Client: What is the target, and where does the binder sit?

Consultant: It is a glyoxalase from Actinomycetes, possibly one domain of it. The binder, an antibody Fv, sits across two helices and their neighbouring loops. All structures and outcomes here are computed predictions, untested by experiment.

Client: Here is the target: MGLKLTEVCIDAADIHALASWWSTVLGWPAEDTEDGDVLLRTPEGQGPNWLFLAVPEGKAVKNRIHFDFTPDDQQAEVDRMLGLGARRVDVGQTEQDSWVVLADPEGNEFCILAAQG

And the starting design: VH: DVQLQESGPSLVKPSQTLSLTCSVTGDSDKVELWSWIRKFPGNRLEYMGYVGYGGYTLYNPSLKSRISITRDTSKNQYYLDLNSVTTEDTATYYCANQHYDYWGQGTLVTVSA VL: DIVLTQSPATLSVTPGNSVSLSCRASQSVGSIFHWYQQKSHESPRLLIKYASTLESGIPSRFRGRGRGTRFRLSINSVETEDFGMYFCQQILGQLITFGGGTKLEIK

Predicted starting complex, target first:
Amino acid sequence: MGLKLTEVCIDAADIHALASWWSTVLGWPAEDTEDGDVLLRTPEGQGPNWLFLAVPEGKAVKNRIHFDFTPDDQQAEVDRMLGLGARRVDVGQTEQDSWVVLADPEGNEFCILAAQG
Amino acid sequence: DVQLQESGPSLVKPSQTLSLTCSVTGDSDKVELWSWIRKFPGNRLEYMGYVGYGGYTLYNPSLKSRISITRDTSKNQYYLDLNSVTTEDTATYYCANQHYDYWGQGTLVTVSA
Amino acid sequence: DIVLTQSPATLSVTPGNSVSLSCRASQSVGSIFHWYQQKSHESPRLLIKYASTLESGIPSRFRGRGRGTRFRLSINSVETEDFGMYFCQQILGQLITFGGGTKLEIK
């Protein structure tokens, strides 16, 4: 008995634009599926693929599930992502916290953690 | 509201360094990267580079040997230095934020003997 | 190098008619693709972001579409205020380039 995490599903208003954005940020290839969704393929051993699913509704409140990423260089990755269109957002963190909270173009929050060194 | 404004000389001689300042006033939280873009005679736009809040830079490869973009966060200013200019560097120079929704008014710099 | 080729270079139109402007990339690009309007003696004005999203305050007669190598900007029922230069821009990683522009002018 057991479960495997097969996919992370991301609801989006514009699945092609959002999936392409994440593909650019992460360097993971995106491909259309037969069902009209967009699949973002993770590199081998890097976790489940991401599946982008079209929905009519927009984001109304902060997400209650979000991604954390460990960067090689936190400030360099934050600067790079801001240059690609991410936004810095405040969802209750303070200046003493070591992580940075950003939002993607559809407003989904995610964190860039302190670098591993 | 945020305002970006370019300042610096309007005339520079060949072989000198072109130095410009972009000043940010108002809601400075809306500017976290500082980009420089220039528009040549004939309406061609060229992205030059940016500096981020952490001091990290990205430069157009064609300018990489001549360009430096720096910042002074205490003054809300950031700077463009372009070395060894020629008449081909004559252009209107703009600064802009990371989302390209705020631009300065532009400053024309002529490179002429 | 990613080259963006805009066509036509000049487009003459009578107000009230609709137009479509083309931008073609030399290789496939992502969704970080923007359109700008620039009138004489003004700074560029962002119109469309991420290929198809209207910037706040831009009239709905503007529409962007496309992905990969082919992108288009449409203006339904051109108004006199719409005349000027139009530029496309792509951002793919560290490669940031603009198209050569299309001049929209009165016929």

Consultant: Numbering runs sequentially along each chain. Binder residues carry VH or VL, and unlabelled residues are the target's. Initially, VH E32 pairs with R88, VH L33 and VH Y56 lie against the helix bearing D79, and VL covers the helix around W21.

Client: What does the first round, VH G54A + VH Y56G, do?

Consultant: The modelled interface holds about level, so the start remains the working design. Losing the tyrosine ring removes packing against A76 and D79, while the alanine meets Q75 and the CDR-H2 backbone gains hydrogen bonds to D79. These effects may cancel.

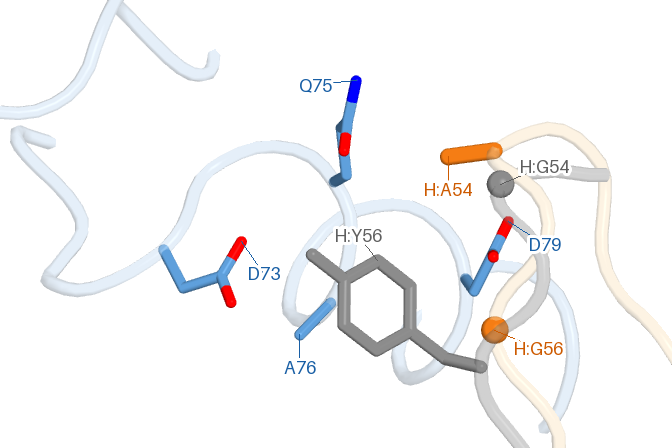
VH G54A + VH Y56G near D73, Q75, A76 and D79, with old side chains gray, new ones orange and target residues blue. Here and below, any dashes link polar atoms that lie close in one sampled model; the text follows the consensus of the predictions, so the two can differ.

Client: And VH E32D + VH H99I?

Consultant: This is expected to enhance affinity and becomes the working design. The shorter aspartate keeps the R88 salt bridge and adds a hydrogen bond to that residue's backbone. Isoleucine retains histidine's contact with R87 but loses G85. A closer fit around R88 may help, though neither mutation is tested alone.

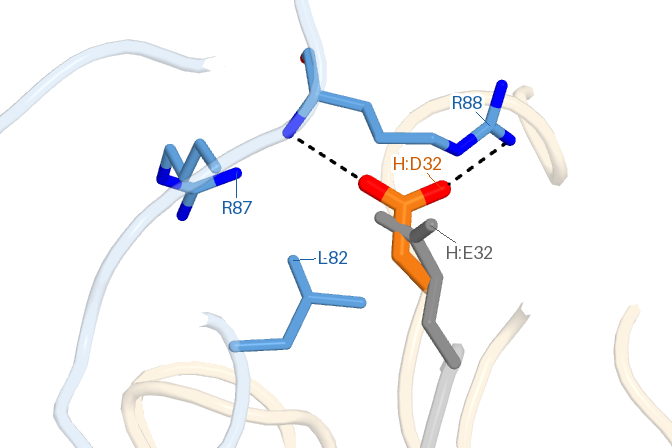
VH E32D beside L82, R87 and R88.

Client: How about VH K30M + VH Y56F?

Consultant: The modelled interface deteriorates. Phenylalanine preserves the ring's packing but lacks the hydroxyl that bonded to D73, a plausible cost. The lysine only grazed R87, and methionine finds no lasting contact.

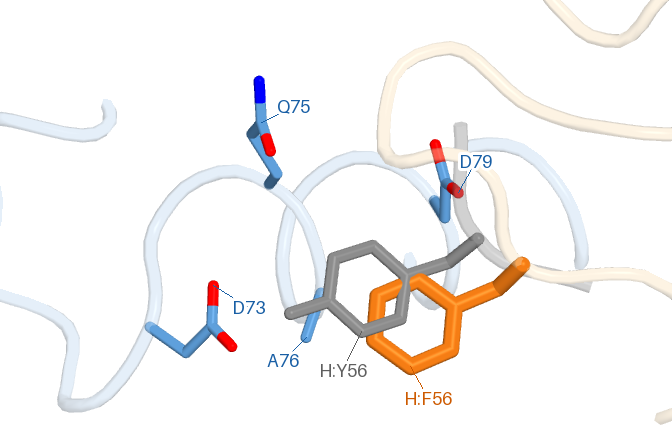
VH Y56F with D73, Q75, A76 and D79.

Client: What happens with VH W34V + VH Y56T + VL I91S?

Consultant: The modelled interface improves, and all three carry forward. Threonine gives up the D73 bond but still fits against Q75, A76 and D79, and its hydroxyl now bonds to D79. Elsewhere, VH Q98 gains hydrogen bonds to the backbone of L82 and A86. The other mutated positions have little or no target contact, though they could contribute indirectly.

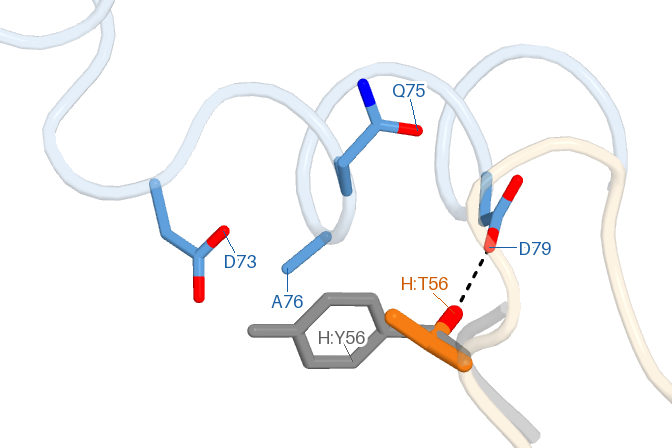
VH Y56T among D73, Q75, A76 and D79.

Client: Where does VH D29K + VL L92D lead?

Consultant: To a new working design, since it is expected to enhance affinity. The leucine rested against T24, whereas aspartate hydrogen-bonds to it, which may better suit that polar residue. VL I32 also gains packing with T24 and L84. The lysine mutation gives up a backbone hydrogen bond to R88, and its own contribution is unclear.

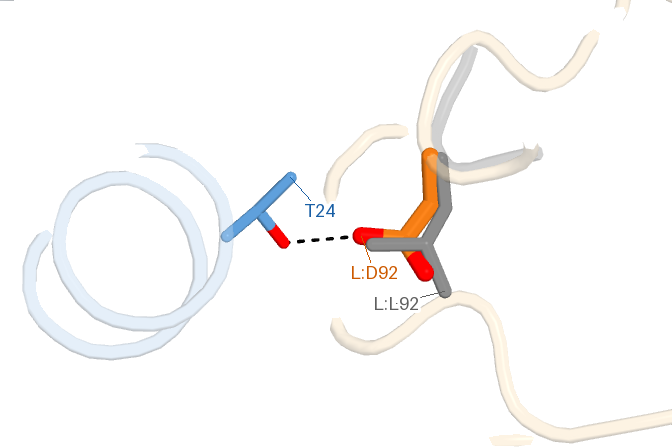
VL L92D next to T24.

Client: What about VH D32E + VH I99N?

Consultant: That is expected to reduce affinity. Glutamate keeps the R88 salt bridge but loses the bond to its backbone and the L82 packing. Asparagine merely brushes G85, where isoleucine also skimmed G83 and L84. The longer acid may fit less neatly.

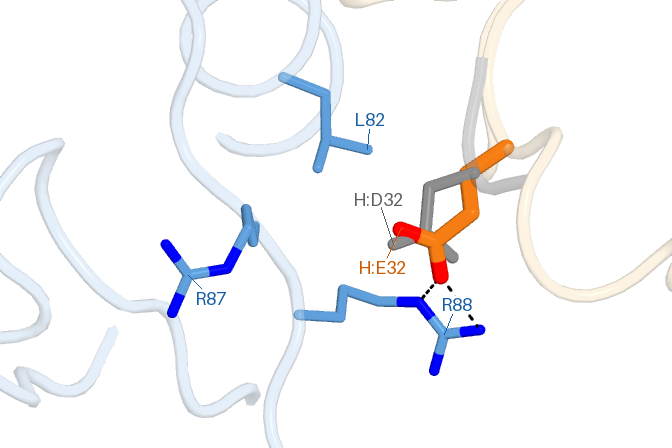
VH D32E alongside L82, R87 and R88.

Client: How does VH L33N + VH G52K + VL S52H fare?

Consultant: The modelled interface deteriorates sharply. The antibody cannot be placed reliably, so there are no new contacts to interpret. Previously, the leucine touched L82, the glycine lay near D79 and the serine bonded to D14. Lost hydrophobic contact or crowding are possible causes.

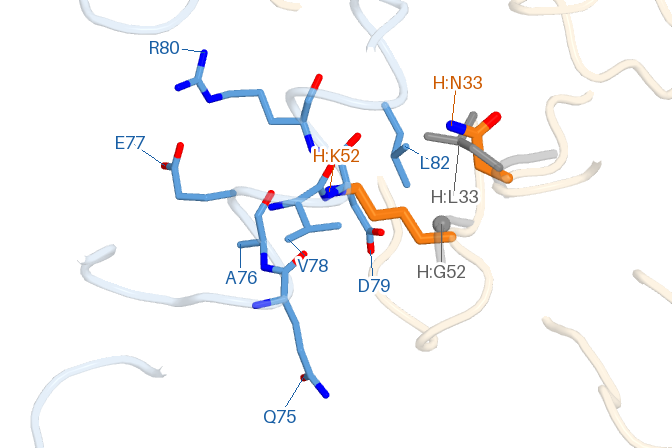
VH L33N + VH G52K laid onto the earlier design's pose, near Q75, D79, R80 and L82.

Client: And the round with VH T56G + VL S91E?

Consultant: It is expected to reduce affinity. Glycine keeps the backbone bond to D79 but loses threonine's packing and hydroxyl bond. Glutamate makes fuller contact with L84, perhaps a poor neighbour for a charge, and the bond from VL D92 to T24 disappears.

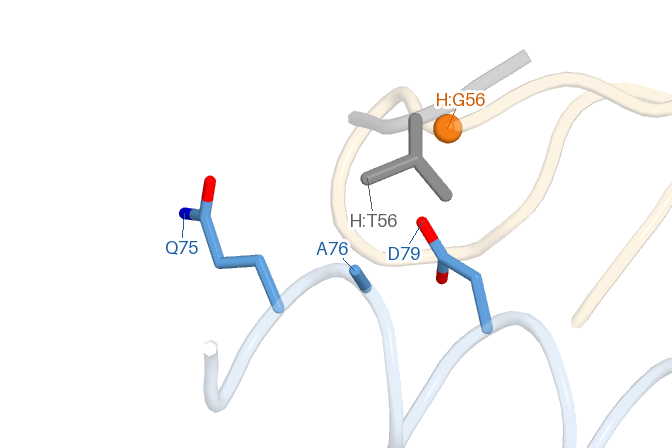
VH T56G facing Q75, A76 and D79.

Client: What comes of VH D32E + VH T56F?

Consultant: A large deterioration in the modelled interface. Glutamate keeps aspartate's contacts here, and phenylalanine covers the same residues as threonine but cannot make its side-chain bond to D79. That loss may matter, but the contacts hardly explain so large a drop.

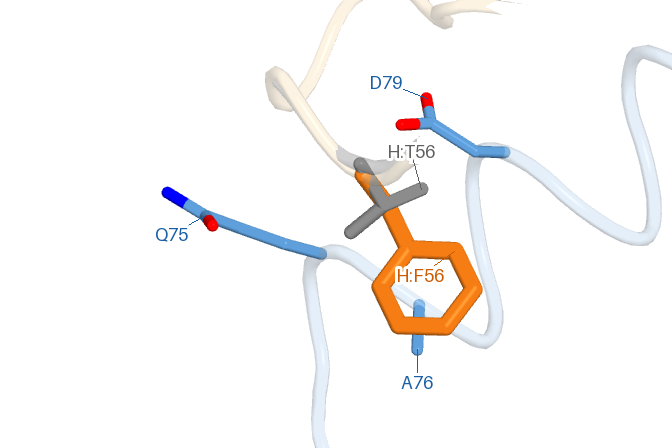
VH T56F beside Q75, A76 and D79.

Client: What does VH K30Q + VH G52Q give?

Consultant: It is expected to reduce affinity greatly. VH Q30 only grazes R87, as lysine did. VH Q52 reaches D79 and L82, adding contacts glycine lacked, but VH L33 loses L82, while VH Y50 and VH Y53 lose contacts with D79. The added side chain seems to displace its neighbours.

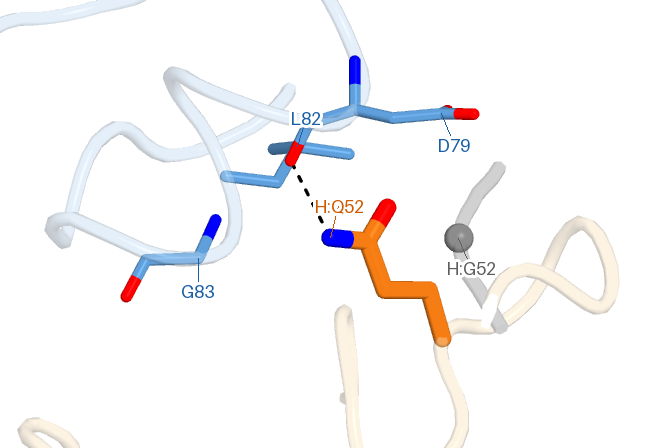
VH G52Q near D79, L82 and G83.

Client: How about VH D101Q + VL I32T?

Consultant: Here the modelled interface deteriorates. Neutral glutamine loses aspartate's salt bridge to R87. Threonine, smaller and more polar than isoleucine, keeps L84 but loses W21 and T24. Either loss could be responsible.

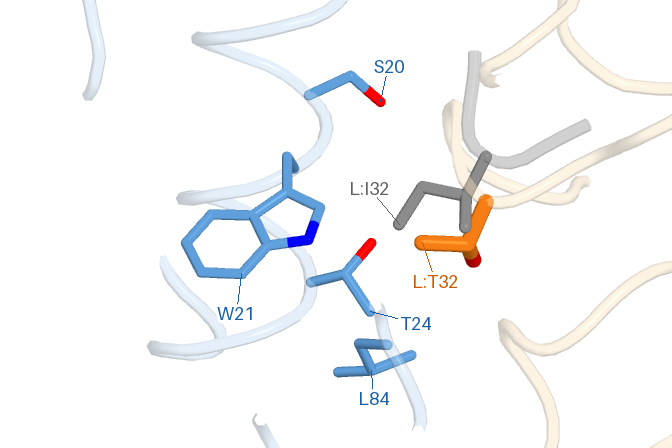
VL I32T with S20, W21, T24 and L84.

Client: And VH D32E + VH T56Y + VL D92S?

Consultant: Together they are expected to reduce affinity substantially. Glutamate keeps the existing contacts and adds R87. However, tyrosine loses Q75 and the side-chain bond to D79, while serine loses the bond to T24. Those missing hydrogen bonds are plausible causes.

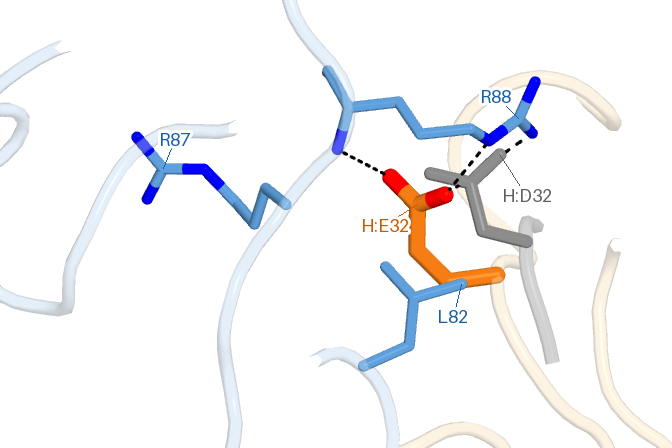
VH D32E near L82, R87 and R88.

Client: What is the outcome for VH D32E + VH Y53L?

Consultant: The modelled interface deteriorates. Leucine preserves tyrosine's R88 contact and backbone bond to D79, but glutamate loses L82 and the R88 backbone bond. VH G55 also loses its bond to D79, suggesting a shift in CDR-H2.

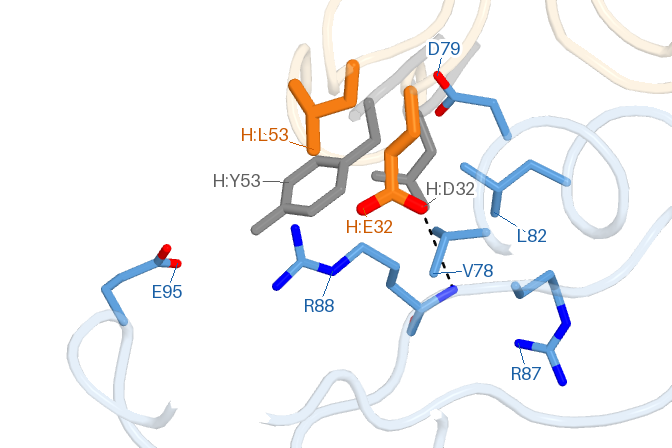
VH D32E + VH Y53L around D79, L82, R87 and R88.

Client: And for VH D32Y + VH Y53K?

Consultant: This is expected to reduce affinity steeply, and no dependable placement emerges. It removes the acid paired with R88 and replaces the ring beside that arginine with a positive charge. Repulsion is plausible, but there are no contacts to confirm it.

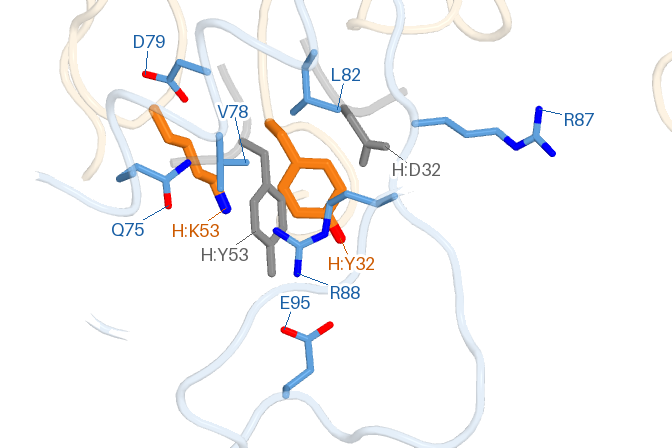
VH D32Y + VH Y53K with D79, L82, R87 and R88.

Client: What does VL Q94Y + VL I96P do?

Consultant: The modelled interface improves, and both mutations join the working design. Neither position has a lasting target contact before or after. VH I99 settles against L84, while VL I32 loses T24 and L84. Proline might reshape CDR-L3, but the contacts do not explain the gain.

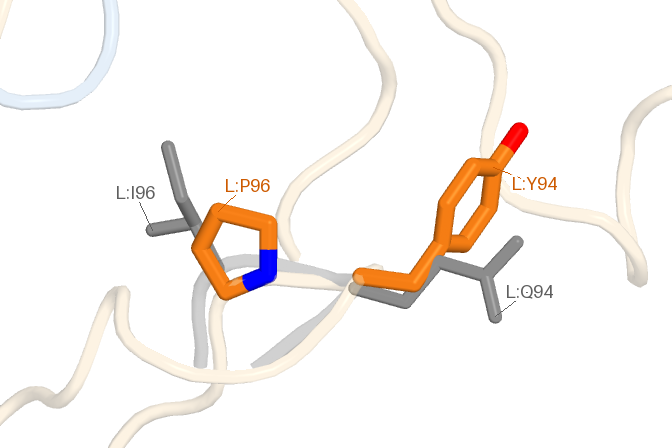
VL Q94Y + VL I96P, with no target residue close enough to draw.

Client: How does VH L33Y + VH D101R compare?

Consultant: It is expected to reduce affinity. Tyrosine touches D79, L82 and G83 just as leucine did. Arginine removes the R87 salt bridge and finds no replacement, making the charge reversal the likelier cause.

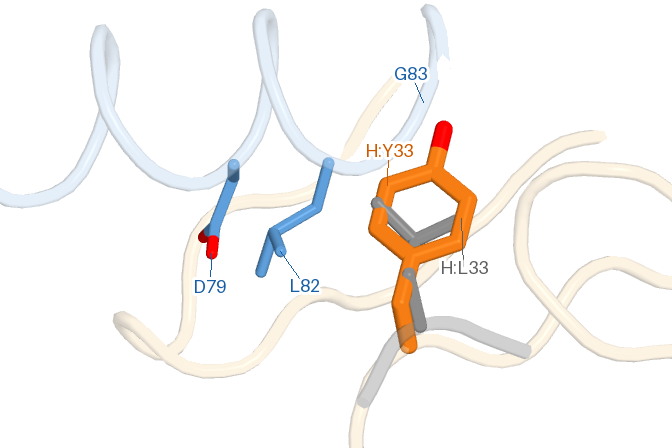
VH L33Y against D79, L82 and G83.

Client: What about VH I99Q + VL D92S?

Consultant: With that pair, the modelled interface deteriorates. Glutamine lies against G85 and R87 instead of L84, and neighbouring VH Q98 loses its hydrogen bonds to L82, A86 and R87. Serine also gives up the T24 bond.

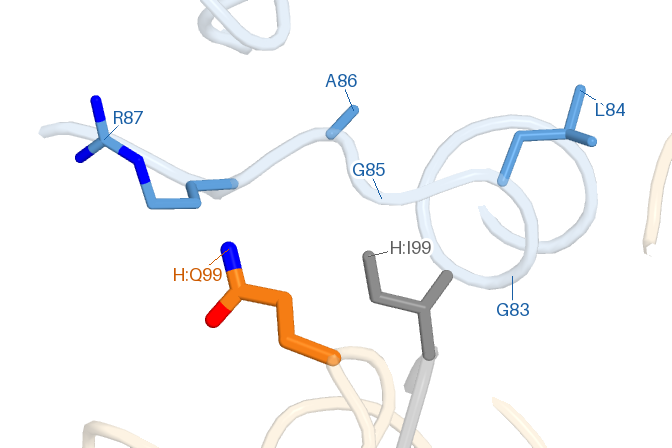
VH I99Q beside the target stretch from G83 to R87.

Client: And VH I99F + VL D92G?

Consultant: This is expected to reduce affinity too. Phenylalanine likewise trades L84 for G85 and R87, VH Q98 loses the same bonds, and glycine loses the T24 bond. Hydrophobicity alone seems insufficient to replace VH I99, although both rounds also remove VL D92.

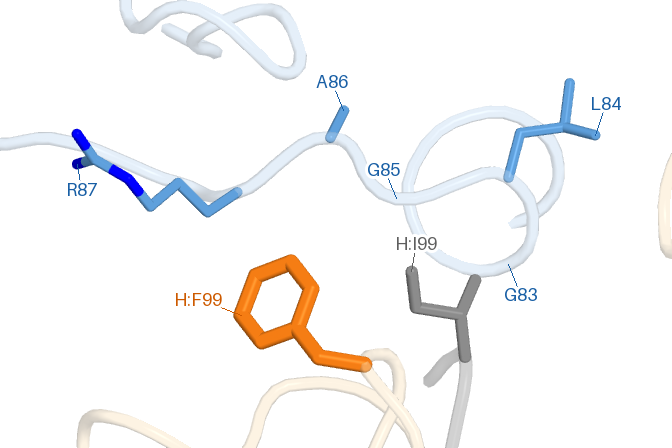
VH I99F beside the target stretch from G83 to R87.

Client: Which design is best overall?

Consultant: The one carrying VH D29K + VH E32D + VH W34V + VH Y56T + VH H99I + VL I91S + VL L92D + VL Q94Y + VL I96P. Its modelled interface improves greatly on the start and is predicted with confidence.

Its sequence is: VH: DVQLQESGPSLVKPSQTLSLTCSVTGDSKKVDLVSWIRKFPGNRLEYMGYVGYGGTTLYNPSLKSRISITRDTSKNQYYLDLNSVTTEDTATYYCANQIYDYWGQGTLVTVSA VL: DIVLTQSPATLSVTPGNSVSLSCRASQSVGSIFHWYQQKSHESPRLLIKYASTLESGIPSRFRGRGRGTRFRLSINSVETEDFGMYFCQQSDGYLPTFGGGTKLEIK

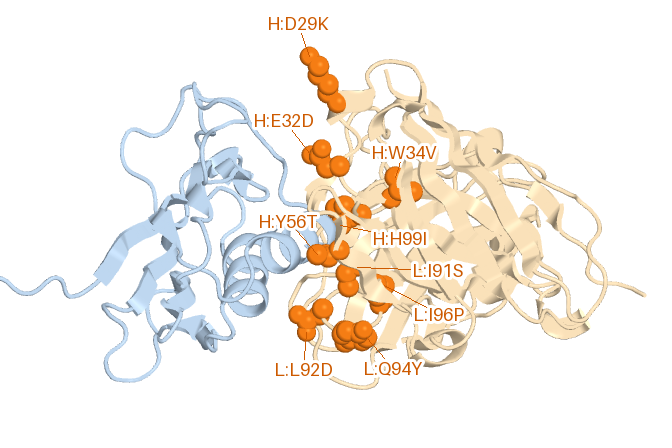
The whole final complex, with the target pale blue, the binder pale orange and side chains that differ from the start as orange spheres.

Client: So what does this target want from a binder?

Consultant: Mutations come in groups here, so individual preferences are inferred. The predictions favor acids facing the target's arginines: short VH D32 at R88 and VH D101 at R87. At D79, they favor hydrogen bonds from the CDR-H2 backbone and the small hydroxyl-bearing VH T56, with VH G52 leaving room.

They also favor hydrophobic contact from VH L33 at L82, VH I99 at L84, and VL I32 and VL Y50 at W21. Polar partners complete the interface: VH Q98 bonds to the backbone of L82 and A86, VL D92 to T24 and VL S52 to D14, while VL R67 pairs with the target's D32.

The predictions argue against lengthening VH D32, removing the binder's interface acids, adding bulk at VH G52, or exchanging VH T56 for glycine or an aromatic ring.